# Fitting a nanobody to the strand surface of a DUF424 protein

The site on this DUF424 domain-containing protein from Nitrososphaerota poses a problem of mixed chemistry. Its β-strands and neighbouring helical residues present aliphatic and aromatic side chains interspersed with charged and polar ones, and a binder has to accommodate both kinds.

Target sequence: MYAARTTQYQGSLMIDICDLELIGSKLEQDSLAIDLTEAYFKQEVITQEQAGELLKKCAIANLVGDKIVGQALSMKMAKEVSVKRISGVPFLMIFKFQQK

Starting nanobody (VHH): EVQLVESGGGLVQPGGSLRLSCAASGFFYISLGDYWVRQAPGKGLEWVSEIRLISGEIKYPDSVKGRFTISRDNAKNTLYLQMNSLRPEDTAVYYCAKRVRLVFLGIKDYRGQGTLVTVSS

Folding the sequences together gives this model.
């Protein structure tokens, strides 16, 4: 289960998905402080299957947590080298170029 | 947090060329658009080129179309502006800028501190 937020920008779908168990966490590393808030992420709670459909449809994704990042990697939506970690928590941002 | 640093400005004669560079750094953002603006002495900001990154569309105003070319090198995280057939009215401080999606903060524009281009005999 994931916390999810969807946004439309210039006709493209942008998604933010966080592992549900991470909501409420505050992550700090060096000068970075990241607050994984319910207000930002939890527009709705979604299943793994629903997240898979959003990942296929989106132009931009911001993914936080071992479960959702692992799912995106298994779907070959990005490479592991693109994953960044803050306090052990993986972050993955995906940007898809449109074909002309 | 996004930081932008321009370079490549200087003094050039009319008809000459310059290539401006903009090095970008920072984490936790996705670029939505890259662009260049300029400010001539005593004037406001004038847009001079844009790349819309989702669509891939590149735009120029008539004042620079055919003379300026925007490009980027994703491996170096660097934006360029090739300026050819320079004219005295191109004299300005040139700023690079990015529109980004920040992690958890939405869409924001960032602008560098600028590099001076002087076109003069």

Every structure and binding outcome here is computed, and none is measured. Numbering runs sequentially along each chain, without an antibody scheme. Substitutions are always in the binder, and each variant is compared with the reference, the best design up to that point.

## F104G

In CDR3, F104 lies against target I34, L36, Y40, F41, V64 and F91. With glycine there, predicted binding improves over the starting design, and this variant becomes the reference.

G104 only grazes target Y40 and F41. Binder R52 gains contact with target Q10, while binder I54 leaves F95 and binder R101 loses its hydrogen bond to Y40. The contacts do not explain the gain, though glycine may relieve loop strain.

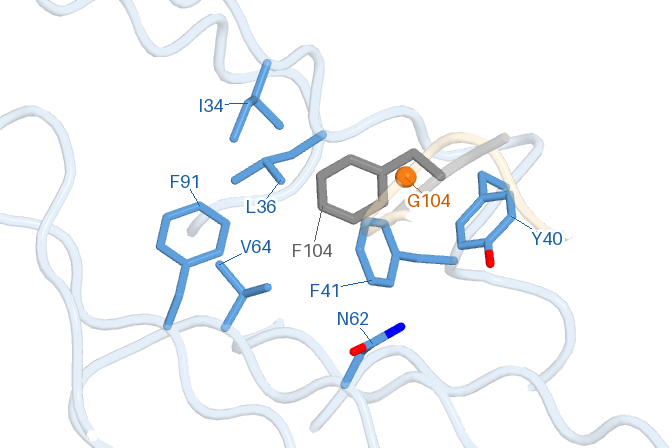
F104G, with the old side chain in gray, the new residue in orange and target residues, including I34, Y40 and F41, in blue. Only one of the repeated predictions is pictured each time, with dashes for its possible hydrogen bonds; a bond that most other predictions lack is treated as absent in the text.

## L32F

Binder L32, in CDR1, rests on target Y9 and M14. With L32F applied, binding is expected to be sharply reduced. The complex cannot be modelled confidently, so crowding by the larger ring is only a possible cause.

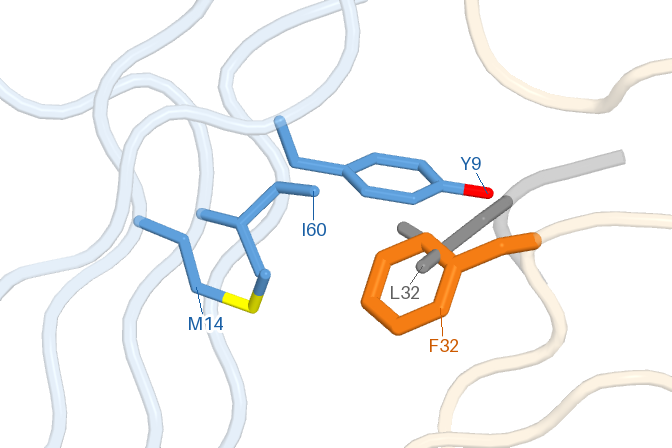
L32F beside target Y9, M14 and I60.

## F28E

F28 in CDR1 covers target K84, I86, F91 and M93. The computed binding call for F28E is a large loss, with no reliable placement of the binder. Despite the nearby lysine, a carboxylate probably suits this mostly nonpolar patch poorly.

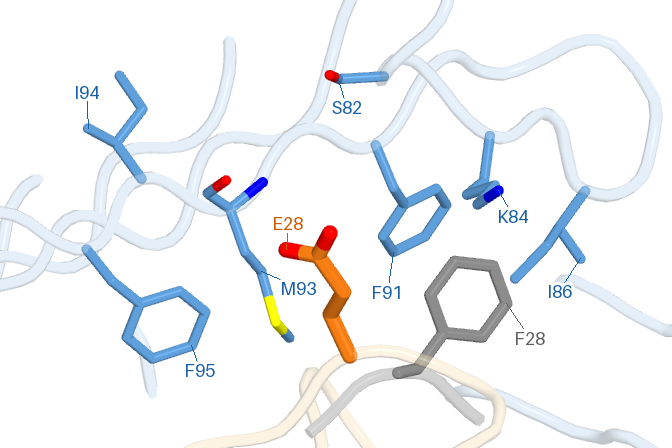
F28E near target K84, I86, F91 and M93.

## I30S

I30 in CDR1 sits against target I60, M93 and F95. With serine, predicted binding deteriorates versus the reference.

S30 hydrogen-bonds to target N62, binder L53 reaches F95, and binder I54 makes a backbone hydrogen bond with Q98. These additions apparently cannot repay the lost hydrophobic packing.

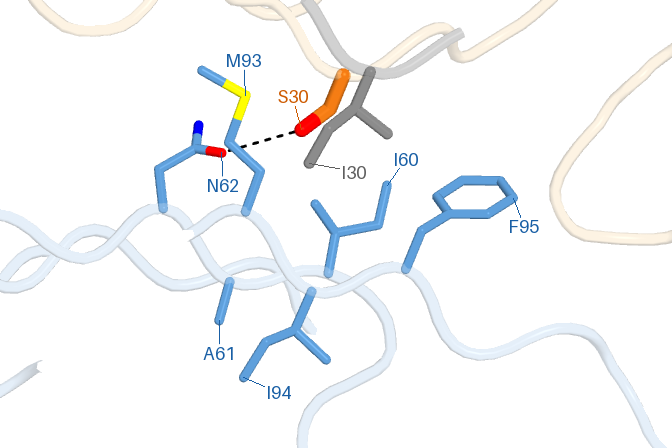
I30S with target I60, N62, M93 and F95.

## R101N+I107Y

In CDR3, R101 touches target M14 and forms a salt bridge with D16, while binder I107 contacts target Y9 and M14. With both substitutions applied, modelled binding is greatly reduced. No dependable complex emerges, and the two effects cannot be separated.

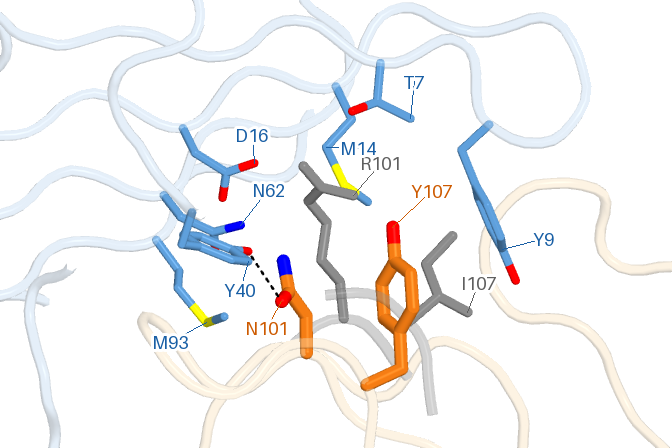
R101N+I107Y near target Y9, M14 and D16.

## R101F

Here R101 alone changes, giving up the charge that pairs with target D16 beside M14. The predicted binding call is a large gain, and R101F joins F104G in the reference.

F101 lies across target M14, D16, I60 and N62. The backbone of binder G106 gains a hydrogen bond to target Y40, while binder R52 leaves Q10. Broad coverage by a flat ring seems worth more here than a salt bridge, whose partners must shed water to pair.

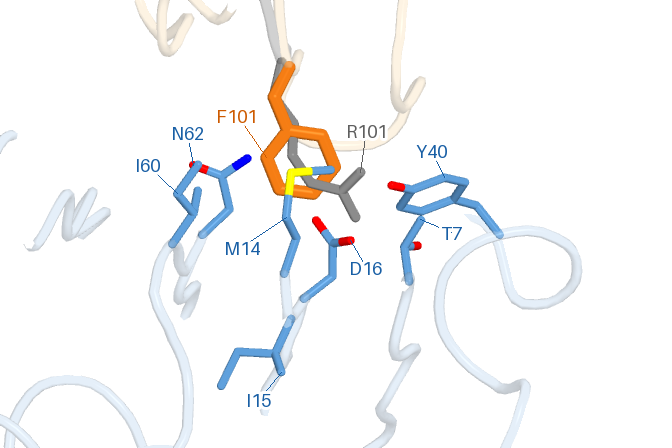
R101F among target M14, D16, I60 and N62.

## I30M+L32N

Binder I30 contacts target I60, M93 and F95, and binder L32 contacts target Y9 and M14. With this CDR1 pair replaced, predicted binding deteriorates severely, leaving no trustworthy binding geometry. Methionine's different shape, asparagine's polarity or both could be responsible.

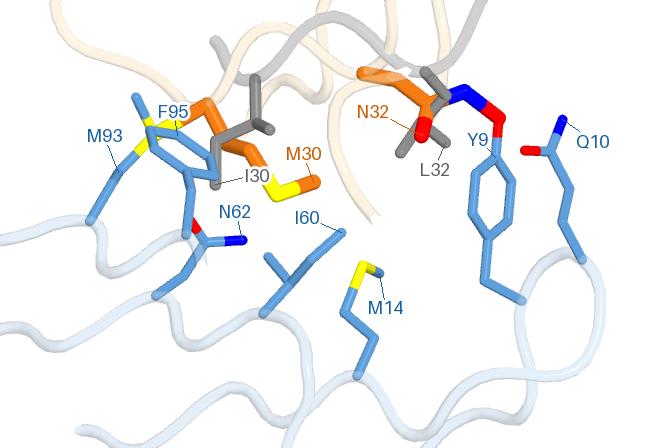
I30M+L32N near target Y9, M14, I60, M93 and F95.

## F101H

Histidine replaces the phenyl ring that spans target M14, D16, I60 and N62. With F101H applied, binding is expected to be reduced.

H101 keeps the M14 contact and hydrogen-bonds to target D16, Y40 and N62, but binder F28 and L32 lose target M93 and M14, respectively. Polar bonds again appear a poor trade for nonpolar coverage.

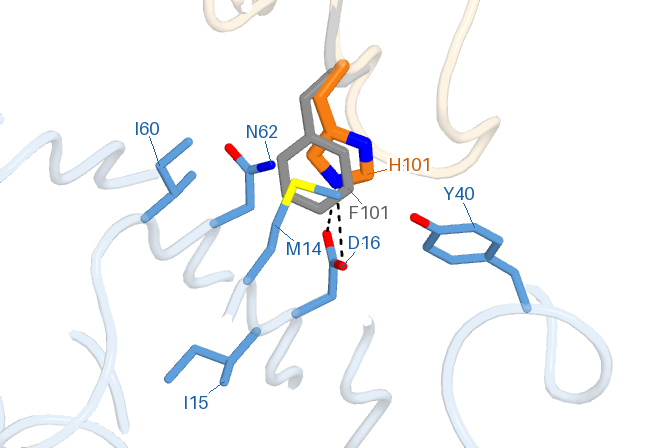
F101H with target M14, D16, Y40 and N62.

## F101L

Leucine puts an aliphatic group where F101 meets target M14, D16, I60 and N62. The computed binding call is a loss.

L101 retains only M14. Binder L32 loses its own M14 contact, and binder G106 its bond to target Y40. Hydrophobicity without the ring's reach seems insufficient.

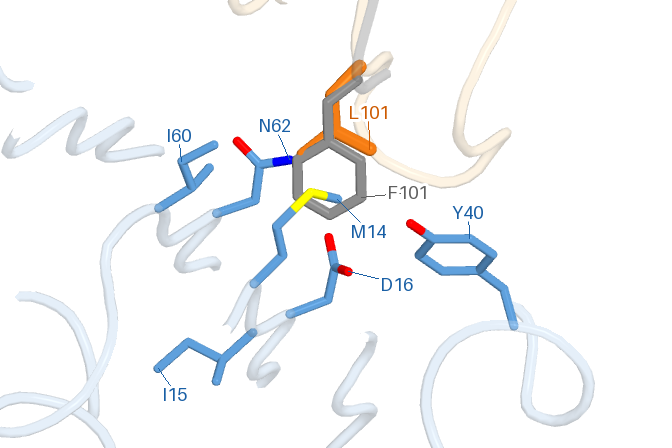
F101L beside target M14, D16, I60 and N62.

## F101I

Isoleucine brings a β-branched side chain to the same patch, between target M14 and N62. Predicted binding deteriorates steeply versus the reference.

I101 touches target M14 and I60, and binder V103 gains M93. However, binder I30, L32 and R99 lose their respective interactions with target I60, M14 and Y9. Branching near the backbone may unsettle these neighbours.

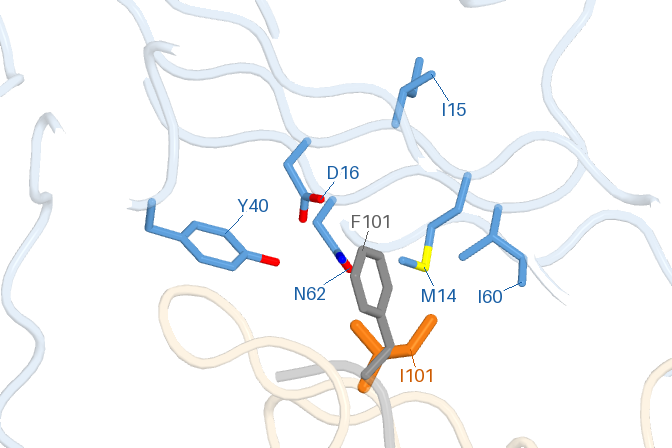
F101I near target M14, D16 and I60.

## Y29F+F101K

Y29 in CDR1 only brushes target M93, whereas binder F101 covers M14, D16, I60 and N62. With both substitutions applied, modelled binding is much reduced.

F29 remains marginal. K101 touches target M14, pairs with D16 and hydrogen-bonds to Y40, while binder I54 loses I60 and binder R99 its bond to Y9. The resemblance to arginine suggests lysine as the cause, although it is not tested alone.

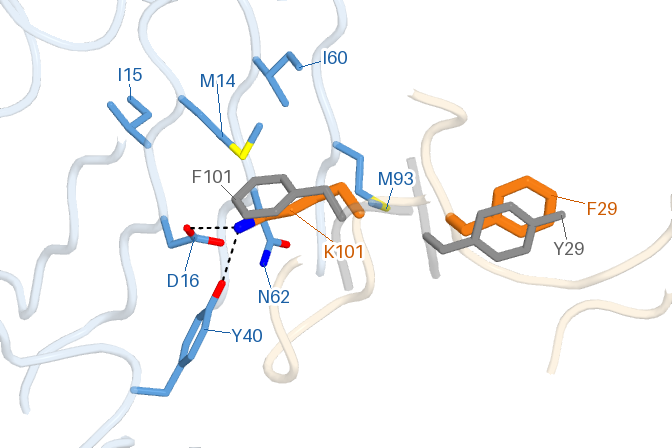
Y29F+F101K with target M14, D16, Y40 and M93.

## F28D+F101W

Binder F28 contacts target L32, K84, I86, F91 and M93, and binder F101 occupies its patch around M14. The predicted binding call for this pair is a large loss.

D28 keeps only target K84, forming a salt bridge. W101 covers target M14, I15, D16 and I60 and hydrogen-bonds to Y40, but binder R99 and G106 lose hydrogen bonds. Given F28E, the acid could account for the result, which leaves tryptophan's own effect unknown.

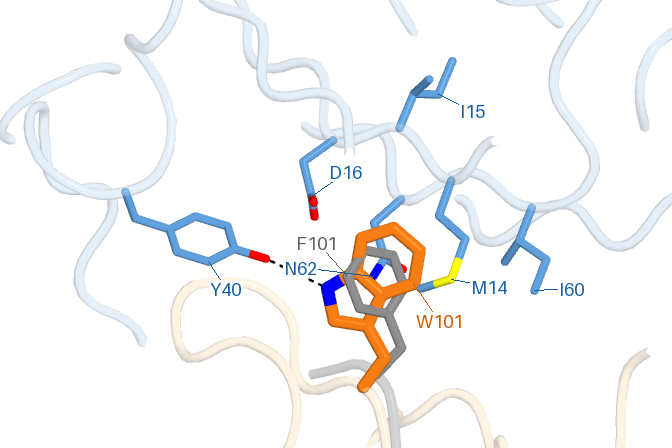
F101W beside target M14, I15, D16, Y40 and I60.

## G104F

G104 skims target D35, Y40 and F41, and this substitution restores the original phenylalanine. Predicted binding deteriorates versus the reference.

The ring meets target I34 and F41, and contact with target M93 passes from binder F28 to V103. Glycine is thus preferred with either arginine or phenylalanine at 101, possibly for the backbone freedom it allows.

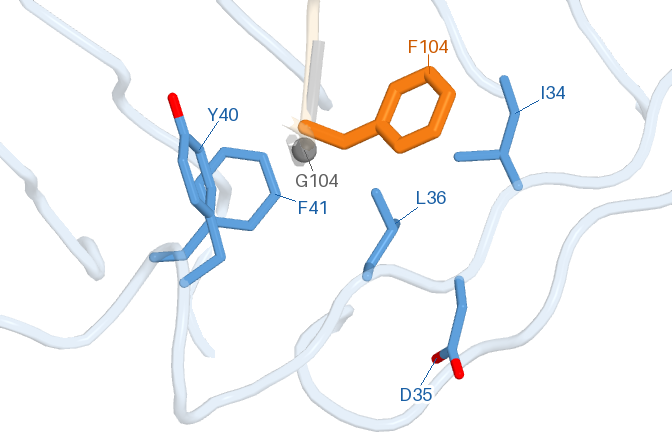
G104F near target I34, D35, Y40 and F41.

## S31G+I54Y

S31 in CDR1 lightly touches target F95, and I54 in CDR2 contacts target Y9, S12, I60 and F97. With both replaced, binding is expected to be roughly maintained, and the reference stays.

G31 remains peripheral. Y54 lies along target A59, F95, K96, F97 and Q98, and binder R52 regains Q10. The new contacts may simply offset the old.

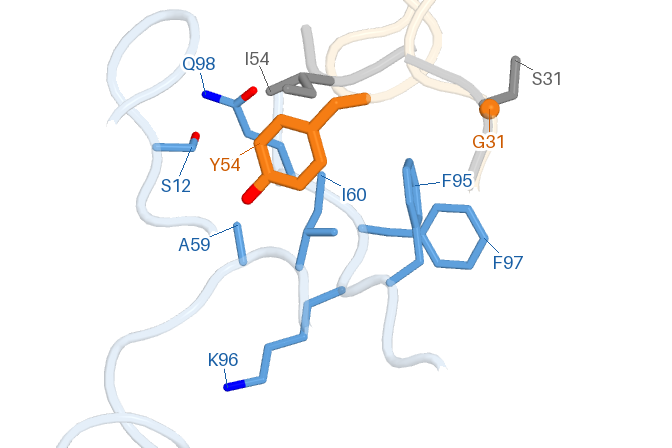
S31G+I54Y with target A59, F95, K96, F97 and Q98.

## R52N+L105A

R52 in CDR2 and L105 in CDR3 make only glancing contact with target Q10 and Y40, respectively. The computed binding call is a gain, and both substitutions enter the reference.

N52 hydrogen-bonds to target Q10, while A105 stays marginal. Binder F101 adds contact with target I15 and a backbone hydrogen bond to N62, and target M93 passes from binder F28 to V103. Shorter side chains may let the loops settle, but neither substitution can be credited alone.

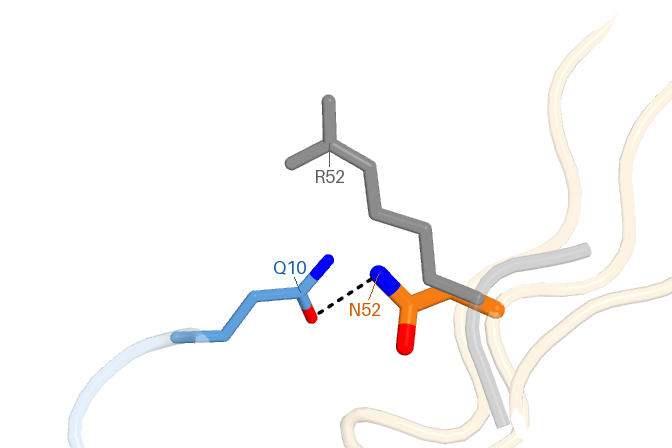
R52N beside target Q10.

## V103I+G104F

In CDR3, V103 nestles against target I34, N62, F91 and M93, while binder G104 skims D35, Y40 and F41. With both enlarged, predicted binding deteriorates sharply.

I103 contacts target N62, V64 and F91, and F104 contacts target I34, L36, F41, V64 and F91. Binder R72 gains a hydrogen bond to Q99, but binder F27, I54 and F101 each lose an interaction. Added bulk may displace the binder, though isoleucine's share is unresolved.

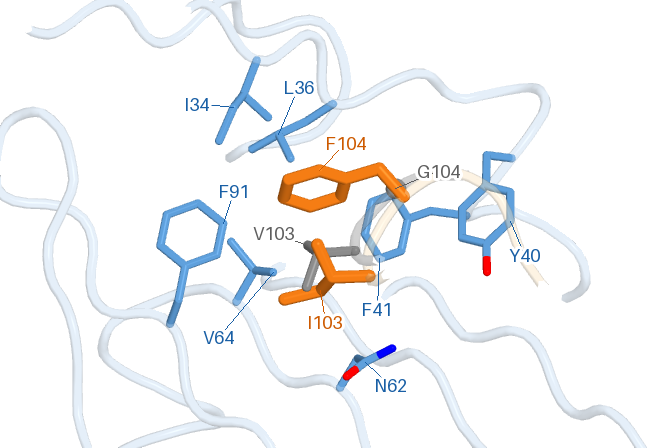
V103I+G104F among target I34, F41, N62, V64 and F91.

## L32V

Binder L32 bridges target Y9 and M14. With L32V applied, modelled binding is reduced. V32 keeps only Y9, although binder F28 regains target M93. Valine appears too short, where phenylalanine may be too large.

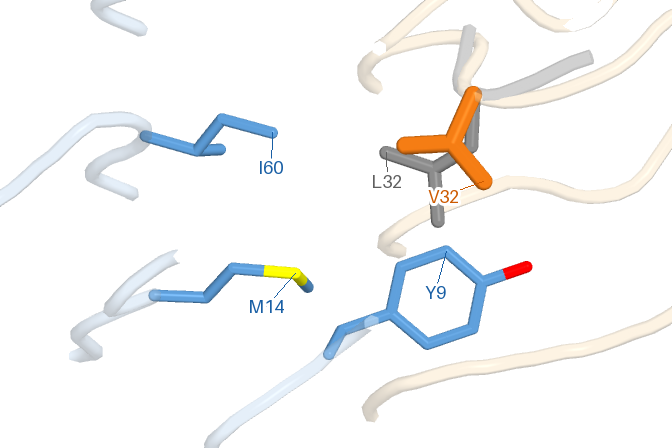
L32V near target Y9, M14 and I60.

## I54F

Binder I54 now rests on target Y9, I60 and F97. The predicted binding call for I54F is a loss.

F54 contacts target Q10, S12, A59 and I60, and binder R99 loses its hydrogen bond to Y9. Since tyrosine is tolerated alongside S31G in an earlier background, the ring's placement may matter more than its size.

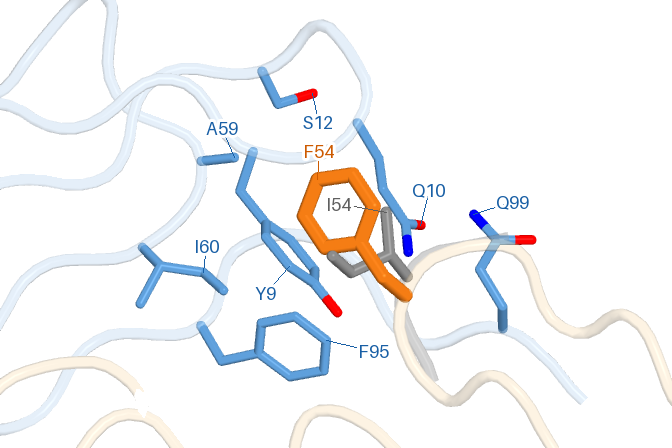
I54F with target Y9, Q10, S12, A59 and I60.

## I54L

Leucine moves the branch point of the side chain facing target Y9, I60 and F97. Predicted binding holds about steady, and the reference is kept. L54 touches the same residues, suggesting that either isomer fits.

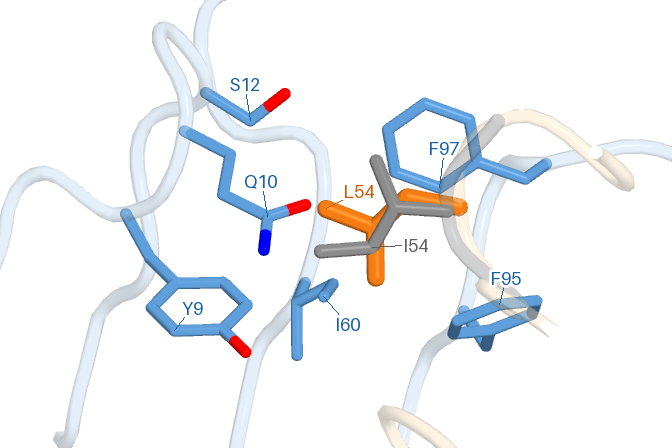
I54L beside target Y9, I60 and F97.

## R52N+R101F+F104G+L105A

The best design overall carries these four substitutions. Its interface is modelled confidently, and it is predicted to bind far better than the starting nanobody.

Final sequence: EVQLVESGGGLVQPGGSLRLSCAASGFFYISLGDYWVRQAPGKGLEWVSEINLISGEIKYPDSVKGRFTISRDNAKNTLYLQMNSLRPEDTAVYYCAKRVFLVGAGIKDYRGQGTLVTVSS

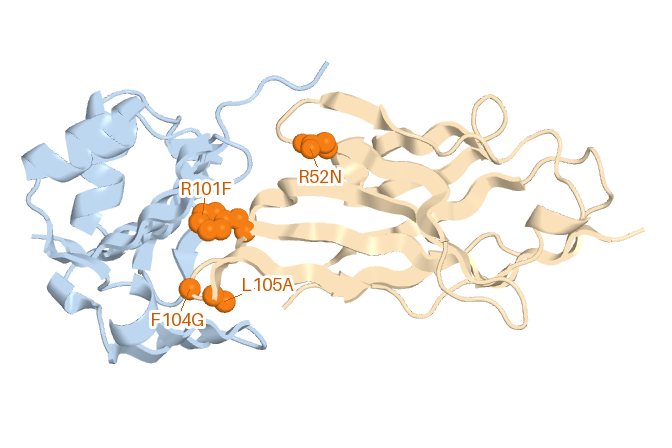
The final complex, with the target in pale blue, the binder in pale orange and the side chains that differ from the start as orange spheres.

## What this target wants from a binder

The predictions favor a closely fitted hydrophobic surface built from CDR1 and CDR3. Binder position 101 does best with phenylalanine spread over target M14, I60 and N62, even with acidic D16 alongside. Arginine, histidine, leucine and isoleucine all fare worse there.

In CDR1, they favor aromatic F28 against target I86 and F91, aliphatic I30 against target I60, M93 and F95, and leucine at 32 to span target Y9 and M14. Binder position 54 is more permissive and accepts isoleucine or leucine.

Around this core, the models prefer compact residues: glycine at 104 beside the retained V103, and N52 together with A105. They argue against acids at 28, serine at 30, resizing 32, and phenylalanine at 54 or 104. On this surface, a hydrogen bond or salt bridge gained at the cost of core packing repeatedly accompanies weaker predicted binding.